# Tuning a nanobody against UPF0342 protein D271_07045

The target, UPF0342 protein D271_07045 from Ligilactobacillus saerimneri: MVNIYDTANQLQADLRQIKEYKELQAAFAALKEDEEAYAVFQELRKAQDELQKRQQDGSLADIKPEEAKKMHEIGQKAASFDAVKRLMEKERALSVVVDNIEQALFKPITELYES

The starting nanobody: EVQLVESGGGLVQPGGSLRLSCAASGFTFNIGYIIHWVRRAPGKGEELVARIDLGDGDTYYADSVKGRFTISADISKNTAYLQMNSLRVEDTAVYYCARTRTVFPLLEIFGEFDHWGQGTLVTVSS

Modelled complex:
């Protein structure tokens, strides 16, 4: 008898072992070792969290021009670091794997409704 | 295989309207994805026109199109739309539909797209 949830837990374990995940881990570790890049990455995450908070509470229009300029400058600075570029590249690589897993998961359902 | 197919482009006079469609296959519109419309005008780089977060429906628009363009999604049809009203000559461009997955913070923040459509041409001229 198949326990689908045991299979899902095994998939999680296998995902942690694939090349794309290990390379993402390594890229993040490398980012953390670059003190300047990591500090800007943390500022970037904080800025994104602030934007999401303002969207949720309806105060997005209250953003002052100076705040918007600072957020843009943080983004430009972050994009200039090789460590950030490499991390993004590894995110893209793992995203492809996740797409393939998602397609395989949904295939039996989509096939049922195809003629 | 993930595909995004744009349609609805064409020739239109200034002040006119067009509705672009972005039909997705190989994945289902769901929480965890953002759909973007990006345009590339002749001799210019890419401009993010609009985006919609499929999880909560939040939308963003470039200042150049705000109030004139509306992005939407129909989950049941696996399709996103860009309603373009009050078109101007400067809106002439190839319009692309693109996707990002929100579990990847840098791809989300920078609007880096993991999948693109082939584009649809919109020409606004008298």
């Amino acid at each position: 008898m198949v326990n689908i949830y045991d299979t899902a837990n095994q998939l999680q374990a296998d995902l942690r072992q694939i090349k794309e995940y290990k390379e993402l881990q390594a890229a993040f570790a490398a980012l953390k070792e670059d003190e300047e890049a990591y500090a800007v990455f943390q500022e970037l995450r904080k800025a994104q969290d602030e934007l999401q908070k303002r969207q949720q509470d309806g105060s997005l229009a209250d953003i002052k021009p100076e705040e918007a300029k600072k957020m843009h400058e943080i983004g430009q600075k972050a994009a200039s670091f090789d460590a950030v570029k490499r991390l993004m590249e590894k995110e893209r690589a793992l995203s492809v794997v996740v797409d393939n897993i998602e397609q395989a998961l949904f295939k039996p359902i989509t096939e049922l409704y195809e003629s | 295989e993930v595909q995004l197919v744009e349609s609805g482009g064409g020739l239109v006079q200034p002040g006119g309207s067009l509705r672009l469609s972005c039909a997705a296959s190989g994945f289902t519109f769901n929480i965890g994805y953002i759909i973007h419309w990006v345009r590339r005008a002749p001799g210019k780089g890419e401009e993010l026109v609009a985006r919609i977060d499929l999880g909560d429906g939040d939308t963003y628009y470039a200042d150049s199109v705000k109030g004139r363009f509306t992005i939407s999604a129909d989950i049941s049809k696996n399709t996103a739309y860009l309603q373009m009203n009050s078109l101007r000559v400067e809106d002439t461009a190839v319009y692309y539909c693109a996707r990002t997955r929100t579990v990847f913070p840098l791809l989300e923040i920078f609007g880096e797209f993991d999948h693109w459509g082939q584009g649809t041409l919109v020409t606004v001229s008298s």

The site is helical, with a hydrophobic patch (target F41, L44, L87 and M88) beside a charged stretch (target E91, R92, D99 and E102). The binder's CDR3 loop spans both. Numbering runs sequentially along each chain, not by an antibody scheme.

Every structure and change in binding here is computed, not measured. Each candidate mutates the incumbent, the best design so far.

## 1. N30H/E108T/F113Y

Does N30H/E108T/F113Y make the binder stickier?

Result: Yes, it is predicted to be stickier, and becomes the incumbent.

In CDR1, H30 rests against target F106, where asparagine had no lasting partner. In CDR3, T108 gives up glancing contact with target Q48 and Q52, position 113 stays unengaged, and P105 leaves target R45. The new ring contact may help, but no mutation can be credited individually.

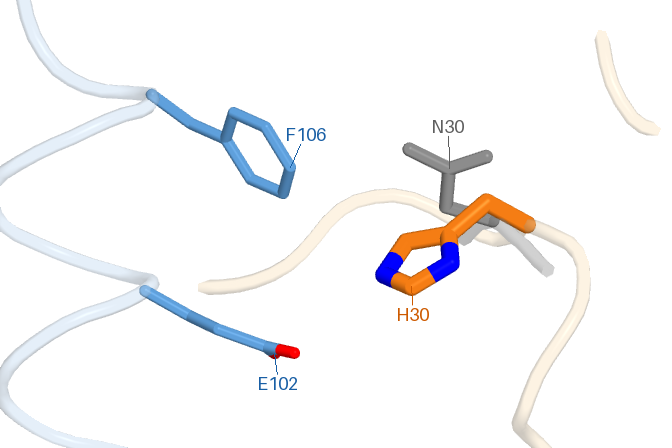
N30H near target E102 and F106, with the old side chain gray, the new one orange and target residues blue. The close-ups each come from a single predicted structure, whose polar contacts are dashed; only those that persist from model to model count as bonds in the text.

## 2. T102A

True or false: T102A costs the nanobody some binding.

Result: False; predicted binding improves, and A102 is kept.

Neither threonine nor alanine at this CDR3 position steadily touches the target. Elsewhere, binder D58 meets target Q52, while binder E1 and L106 lose target Q103 and V84, respectively. These shifts do not explain the gain.

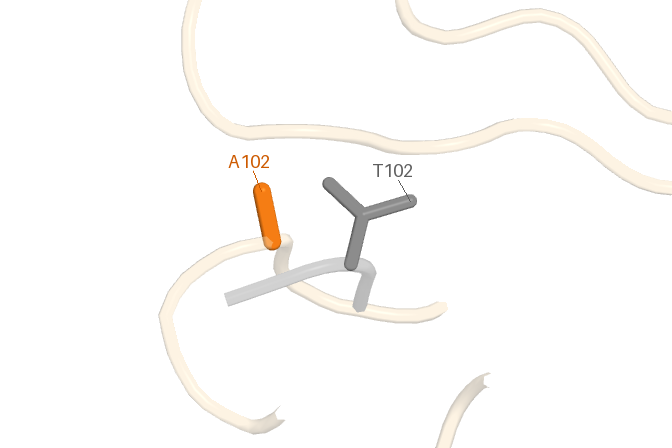
T102A, with no target residue close enough to draw.

## 3. R101S/L107V/F110L

Can R101S/L107V/F110L out-bind the incumbent?

Result: No, it is predicted to fall far short.

No reliable binding arrangement emerges. In the incumbent's CDR3, R101 forms salt bridges with target D99 and E102, L107 lies against target E91 and R92, and F110 covers target L44, G75, A79 and M88. Removing charge and bulk together could undermine both parts of the site.

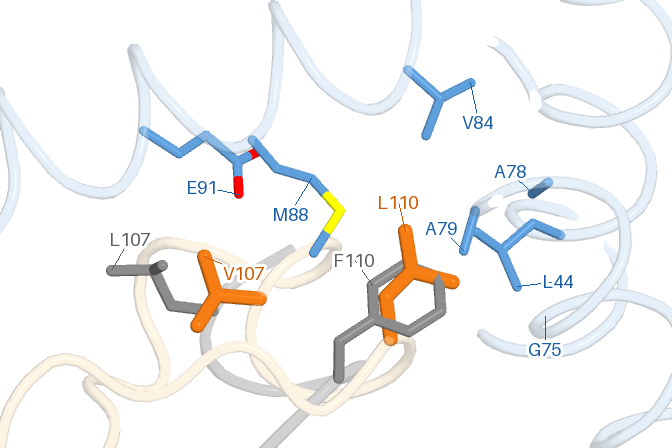
F110L and L107V beside target L44, A79, M88 and E91.

## 4. T59S/L106D/I109V

Does T59S/L106D/I109V give a stickier binder?

Result: No, it is modelled as far less sticky.

The candidate cannot be placed with confidence. Previously, T59 in CDR2 hydrogen-bonds to target Q55, binder I109 touches target L44 and Q48, and binder L106 nestles among target F41, L87, M88 and E91. Aspartate would bring negative charge into a greasy patch beside a glutamate, a plausible but unisolated cause.

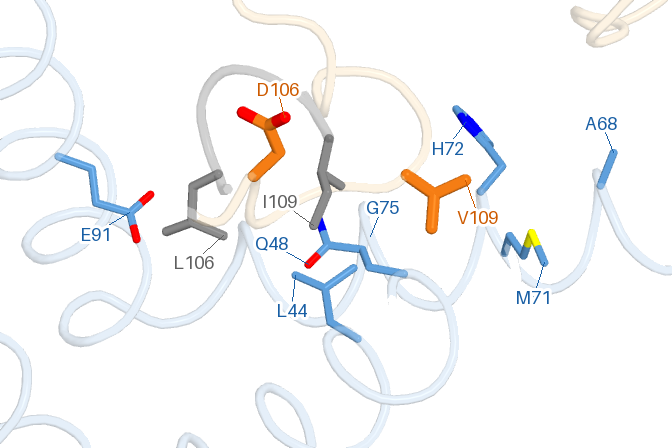
L106D and I109V with target residues including L44, Q48 and E91.

## 5. R101T/I109F/E112F

True or false: R101T/I109F/E112F sacrifices binding.

Result: True, predicted binding drops steeply.

Threonine cannot replace binder R101's salt bridges, and phenylalanine cannot replace the one from binder E112 to target R92. A ring at 109 might also crowd target L44 and Q48. Without a trustworthy complex, these CDR3 explanations remain guesses.

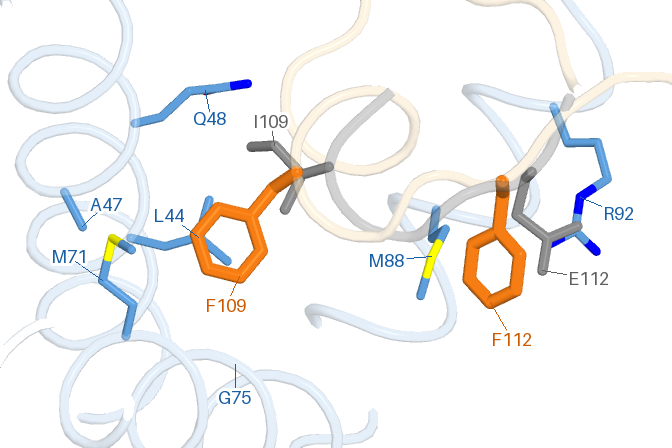
I109F and E112F near target L44, Q48, M88 and R92.

## 6. I109N

Can I109N alone out-bind the incumbent?

Result: No, its computed binding is far weaker.

Isoleucine sits against target L44 and Q48; with asparagine, the binder finds no convincing position. The side chains are broadly similar in size, suggesting that this spot needs hydrophobic surface. A polar amide is costly to bury against leucine.

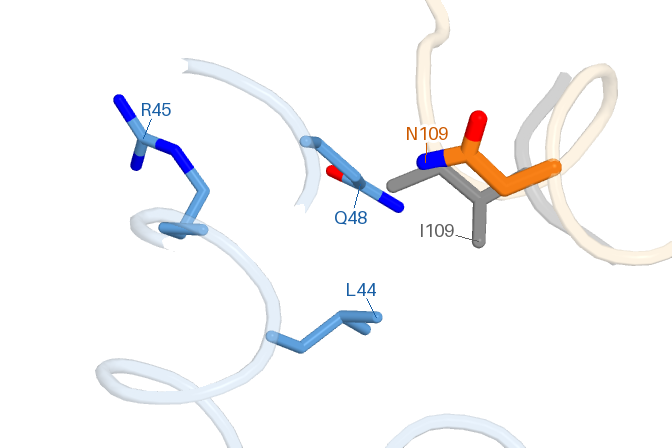
I109N beside target L44, R45 and Q48.

## 7. F110L

Does F110L by itself make the binder stickier?

Result: No, it is predicted to be less sticky, so the incumbent stays.

Leucine reaches the same target residues as phenylalanine: L44, G75, A79 and M88. Although some contacts appear elsewhere, binder L106 loses its backbone hydrogen bond to target E91, and binder H30 leaves target F106. The cost may lie in how the loops settle.

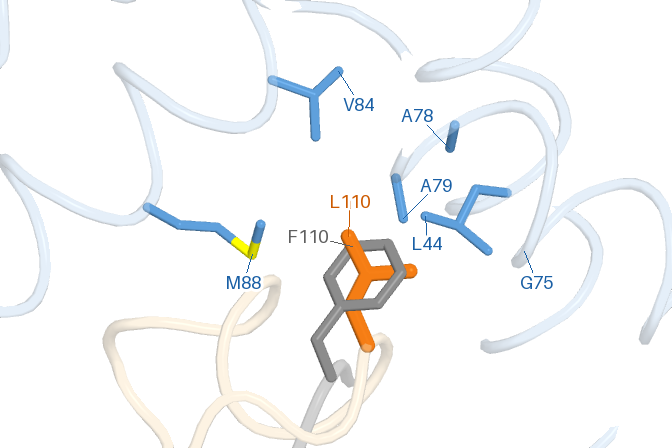
F110L among target L44, G75, A79 and M88.

## 8. L106A/F110L

True or false: L106A/F110L costs some binding.

Result: False; it gains predicted binding, and both mutations carry forward.

Binder A106 keeps target F41 and L87 and the backbone hydrogen bond to E91, but releases M88. Binder L110 trades target G75 for A78, while binder R99 and R101 gain hydrogen bonds to target S95.

Because F110L alone loses ground, L106A makes the difference in this background. Perhaps the smaller side chain lets the loop seat better. Alanine paired with F110 is untested.

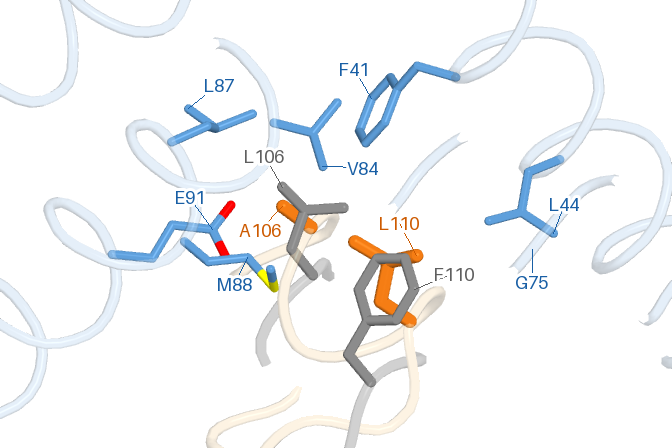
L106A and F110L against target F41, L44, L87, M88 and E91.

## 9. D58N/R101H/A106L

Can D58N/R101H/A106L out-bind the new incumbent?

Result: No, it falls far short in the prediction.

Binder H101 hydrogen-bonds to target E102 but lacks arginine's salt bridges, as expected of a shorter, mostly neutral side chain. In CDR2, N58 only grazes target Q55. Binder L106 regains target M88, yet restores candidate 7's unfavorable leucine pair. Any of these could contribute.

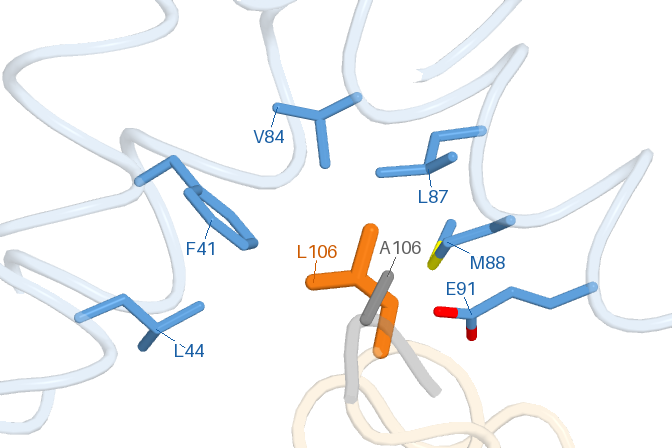
A106L among target F41, L87, M88 and E91.

## 10. R101H/P105Q/A106L

Does R101H/P105Q/A106L make the nanobody stickier?

Result: No, it is computed to be less sticky.

Histidine again forfeits the salt bridges to target D99 and E102, and leucine returns to the hydrophobic patch. In CDR3, Q105 merely brushes target R45 and E91, much as proline does. Lost charge pairing and the restored leucine are both reasonable suspects.

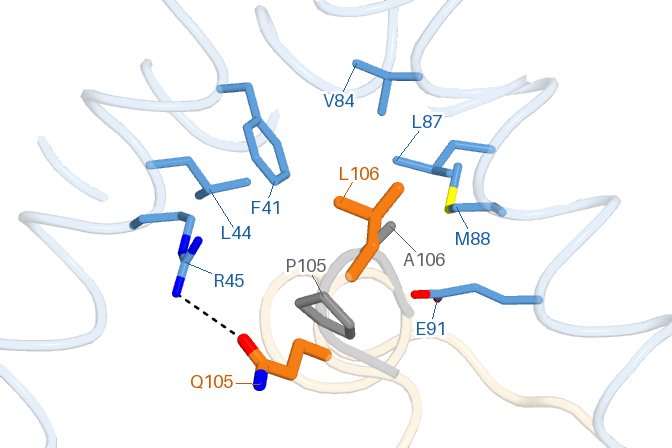
A106L and P105Q near target F41, R45, L87 and E91.

## 11. T28N/D58N/E112Q

True or false: T28N/D58N/E112Q gives up some binding.

Result: False; predicted binding is about the same, and the incumbent stands.

In CDR1, N28 skims target F106 and T110, while binder N58 maintains contact with target Q55. Binder Q112 still leans on target M88 but loses the salt bridge to R92. That bridge may be worth little, or the other mutations may compensate.

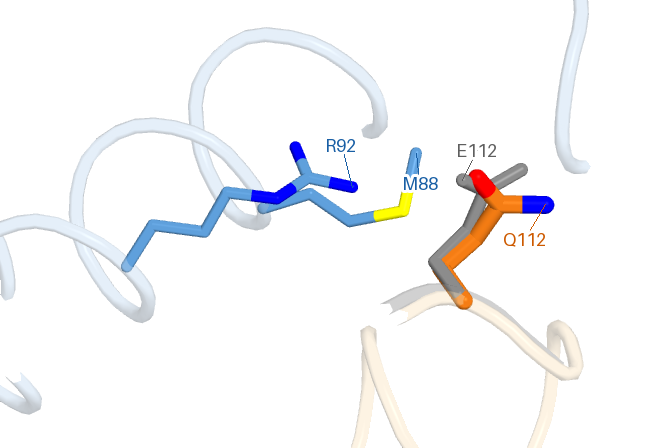
E112Q beside target M88 and R92.

## 12. P105Q

Can P105Q on its own out-bind the incumbent?

Result: Yes, it is predicted to, and it takes over.

Proline makes only fleeting contact with target F41, R45 and E91, whereas Q105 forms a backbone hydrogen bond to target E91. Proline lacks a backbone NH, so the benefit may come from freeing the backbone more than from glutamine's side chain. In candidate 10, the same mutation travels with others and this bond is absent.

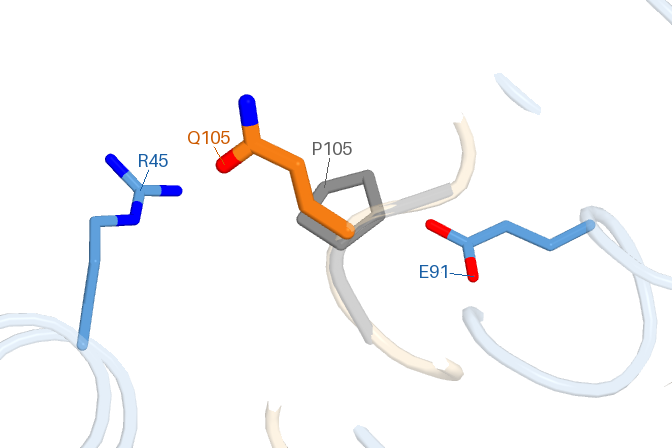
P105Q beside target R45 and E91.

## 13. E112Q

Does E112Q alone make the binder stickier?

Result: No, it is modelled as about equally sticky, and E112 stays.

Glutamine preserves the contact with target M88 and drops the salt bridge to R92. With nothing else mutated, the charge looks dispensable, perhaps because the pairing barely repays the cost of displacing water.

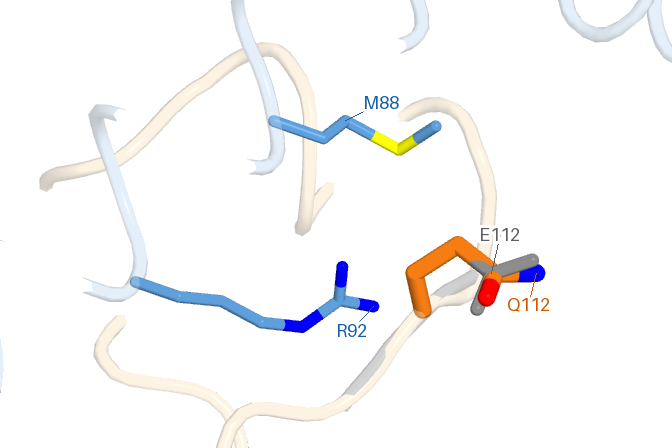
E112Q with target M88 and R92.

## 14. D58K/R101K/F104V

True or false: D58K/R101K/F104V costs binding.

Result: True, and the predicted loss is large.

No dependable complex forms in the model. Binder K58 reverses a charge beside target Q55, and V104 removes the CDR3 ring lying across target E91, L94 and S95. Binder K101 stays positive but lacks arginine's broad hydrogen-bonding group. The blame cannot be divided.

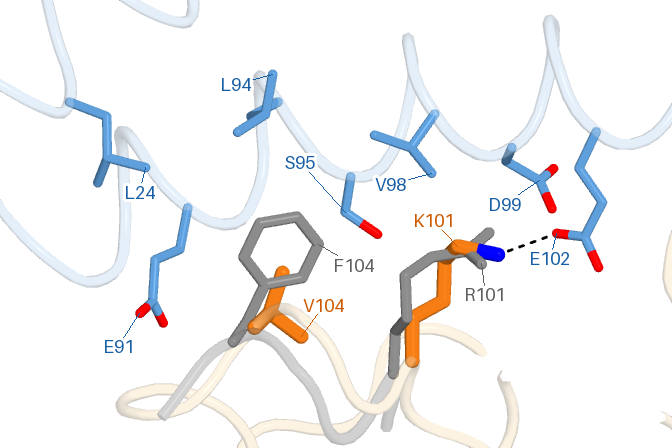
R101K and F104V near target L94, S95, D99 and E102.

## 15. G26S

Can G26S out-bind the incumbent?

Result: No, its expected binding is far weaker.

In CDR1, G26 makes a backbone hydrogen bond to target Q103, which serine hardly reaches. Binder V2, R101 and I109 lose contacts with target D99, S95 and F41, respectively, while new ones form around CDR2. Glycine may permit a backbone shape that serine disfavors, so the swap could shift the whole binder.

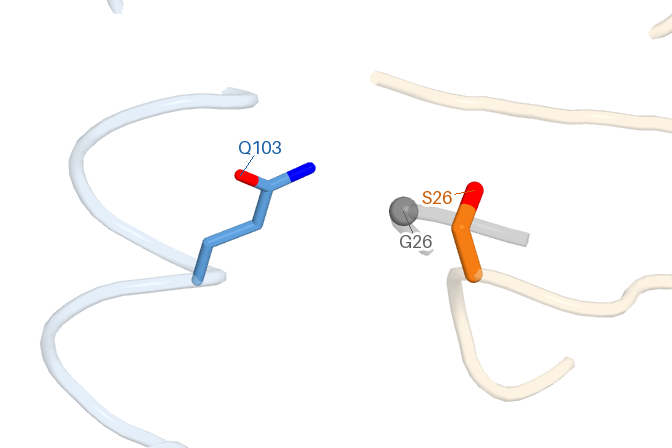
G26S beside target Q103.

## What this target wants

The best design is candidate 12, predicted to bind far better than the start. It carries N30H/T102A/P105Q/L106A/E108T/F110L/F113Y.

Its sequence: EVQLVESGGGLVQPGGSLRLSCAASGFTFHIGYIIHWVRRAPGKGEELVARIDLGDGDTYYADSVKGRFTISADISKNTAYLQMNSLRVEDTAVYYCARTRAVFQALTILGEYDHWGQGTLVTVSS

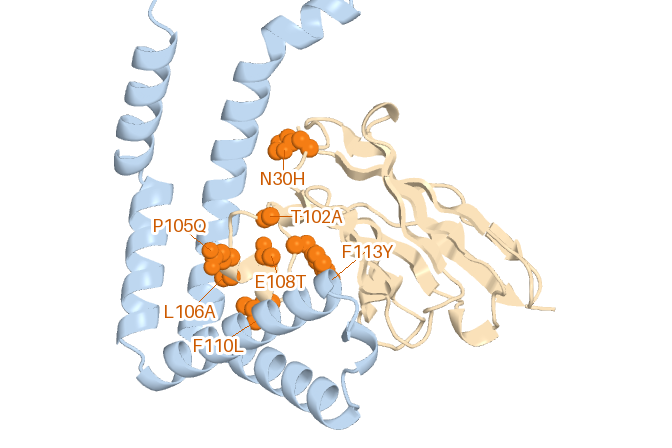
The final complex, with the target pale blue, the binder pale orange and side chains that differ from the start as orange spheres.

The predictions favor a CDR3 that covers the hydrophobic patch with nonpolar side chains of matched size: I109 against target L44, and a small A106 when position 110 is leucine. They also favor backbone hydrogen bonds from binder positions 105 to 107 to target E91, with glutamine preferred over proline at 105. Alanine is preferred to threonine at binder 102, for unclear reasons.

Along the charged stretch, the best design holds R101 against target D99 and E102, with F104 on target L94. Every candidate replacing either fares worse, though always alongside other mutations. The charge at binder 112 appears optional.

The predictions argue against asparagine at binder 109, serine in place of G26, leucines at both 106 and 110 and, less certainly, an acid at 106.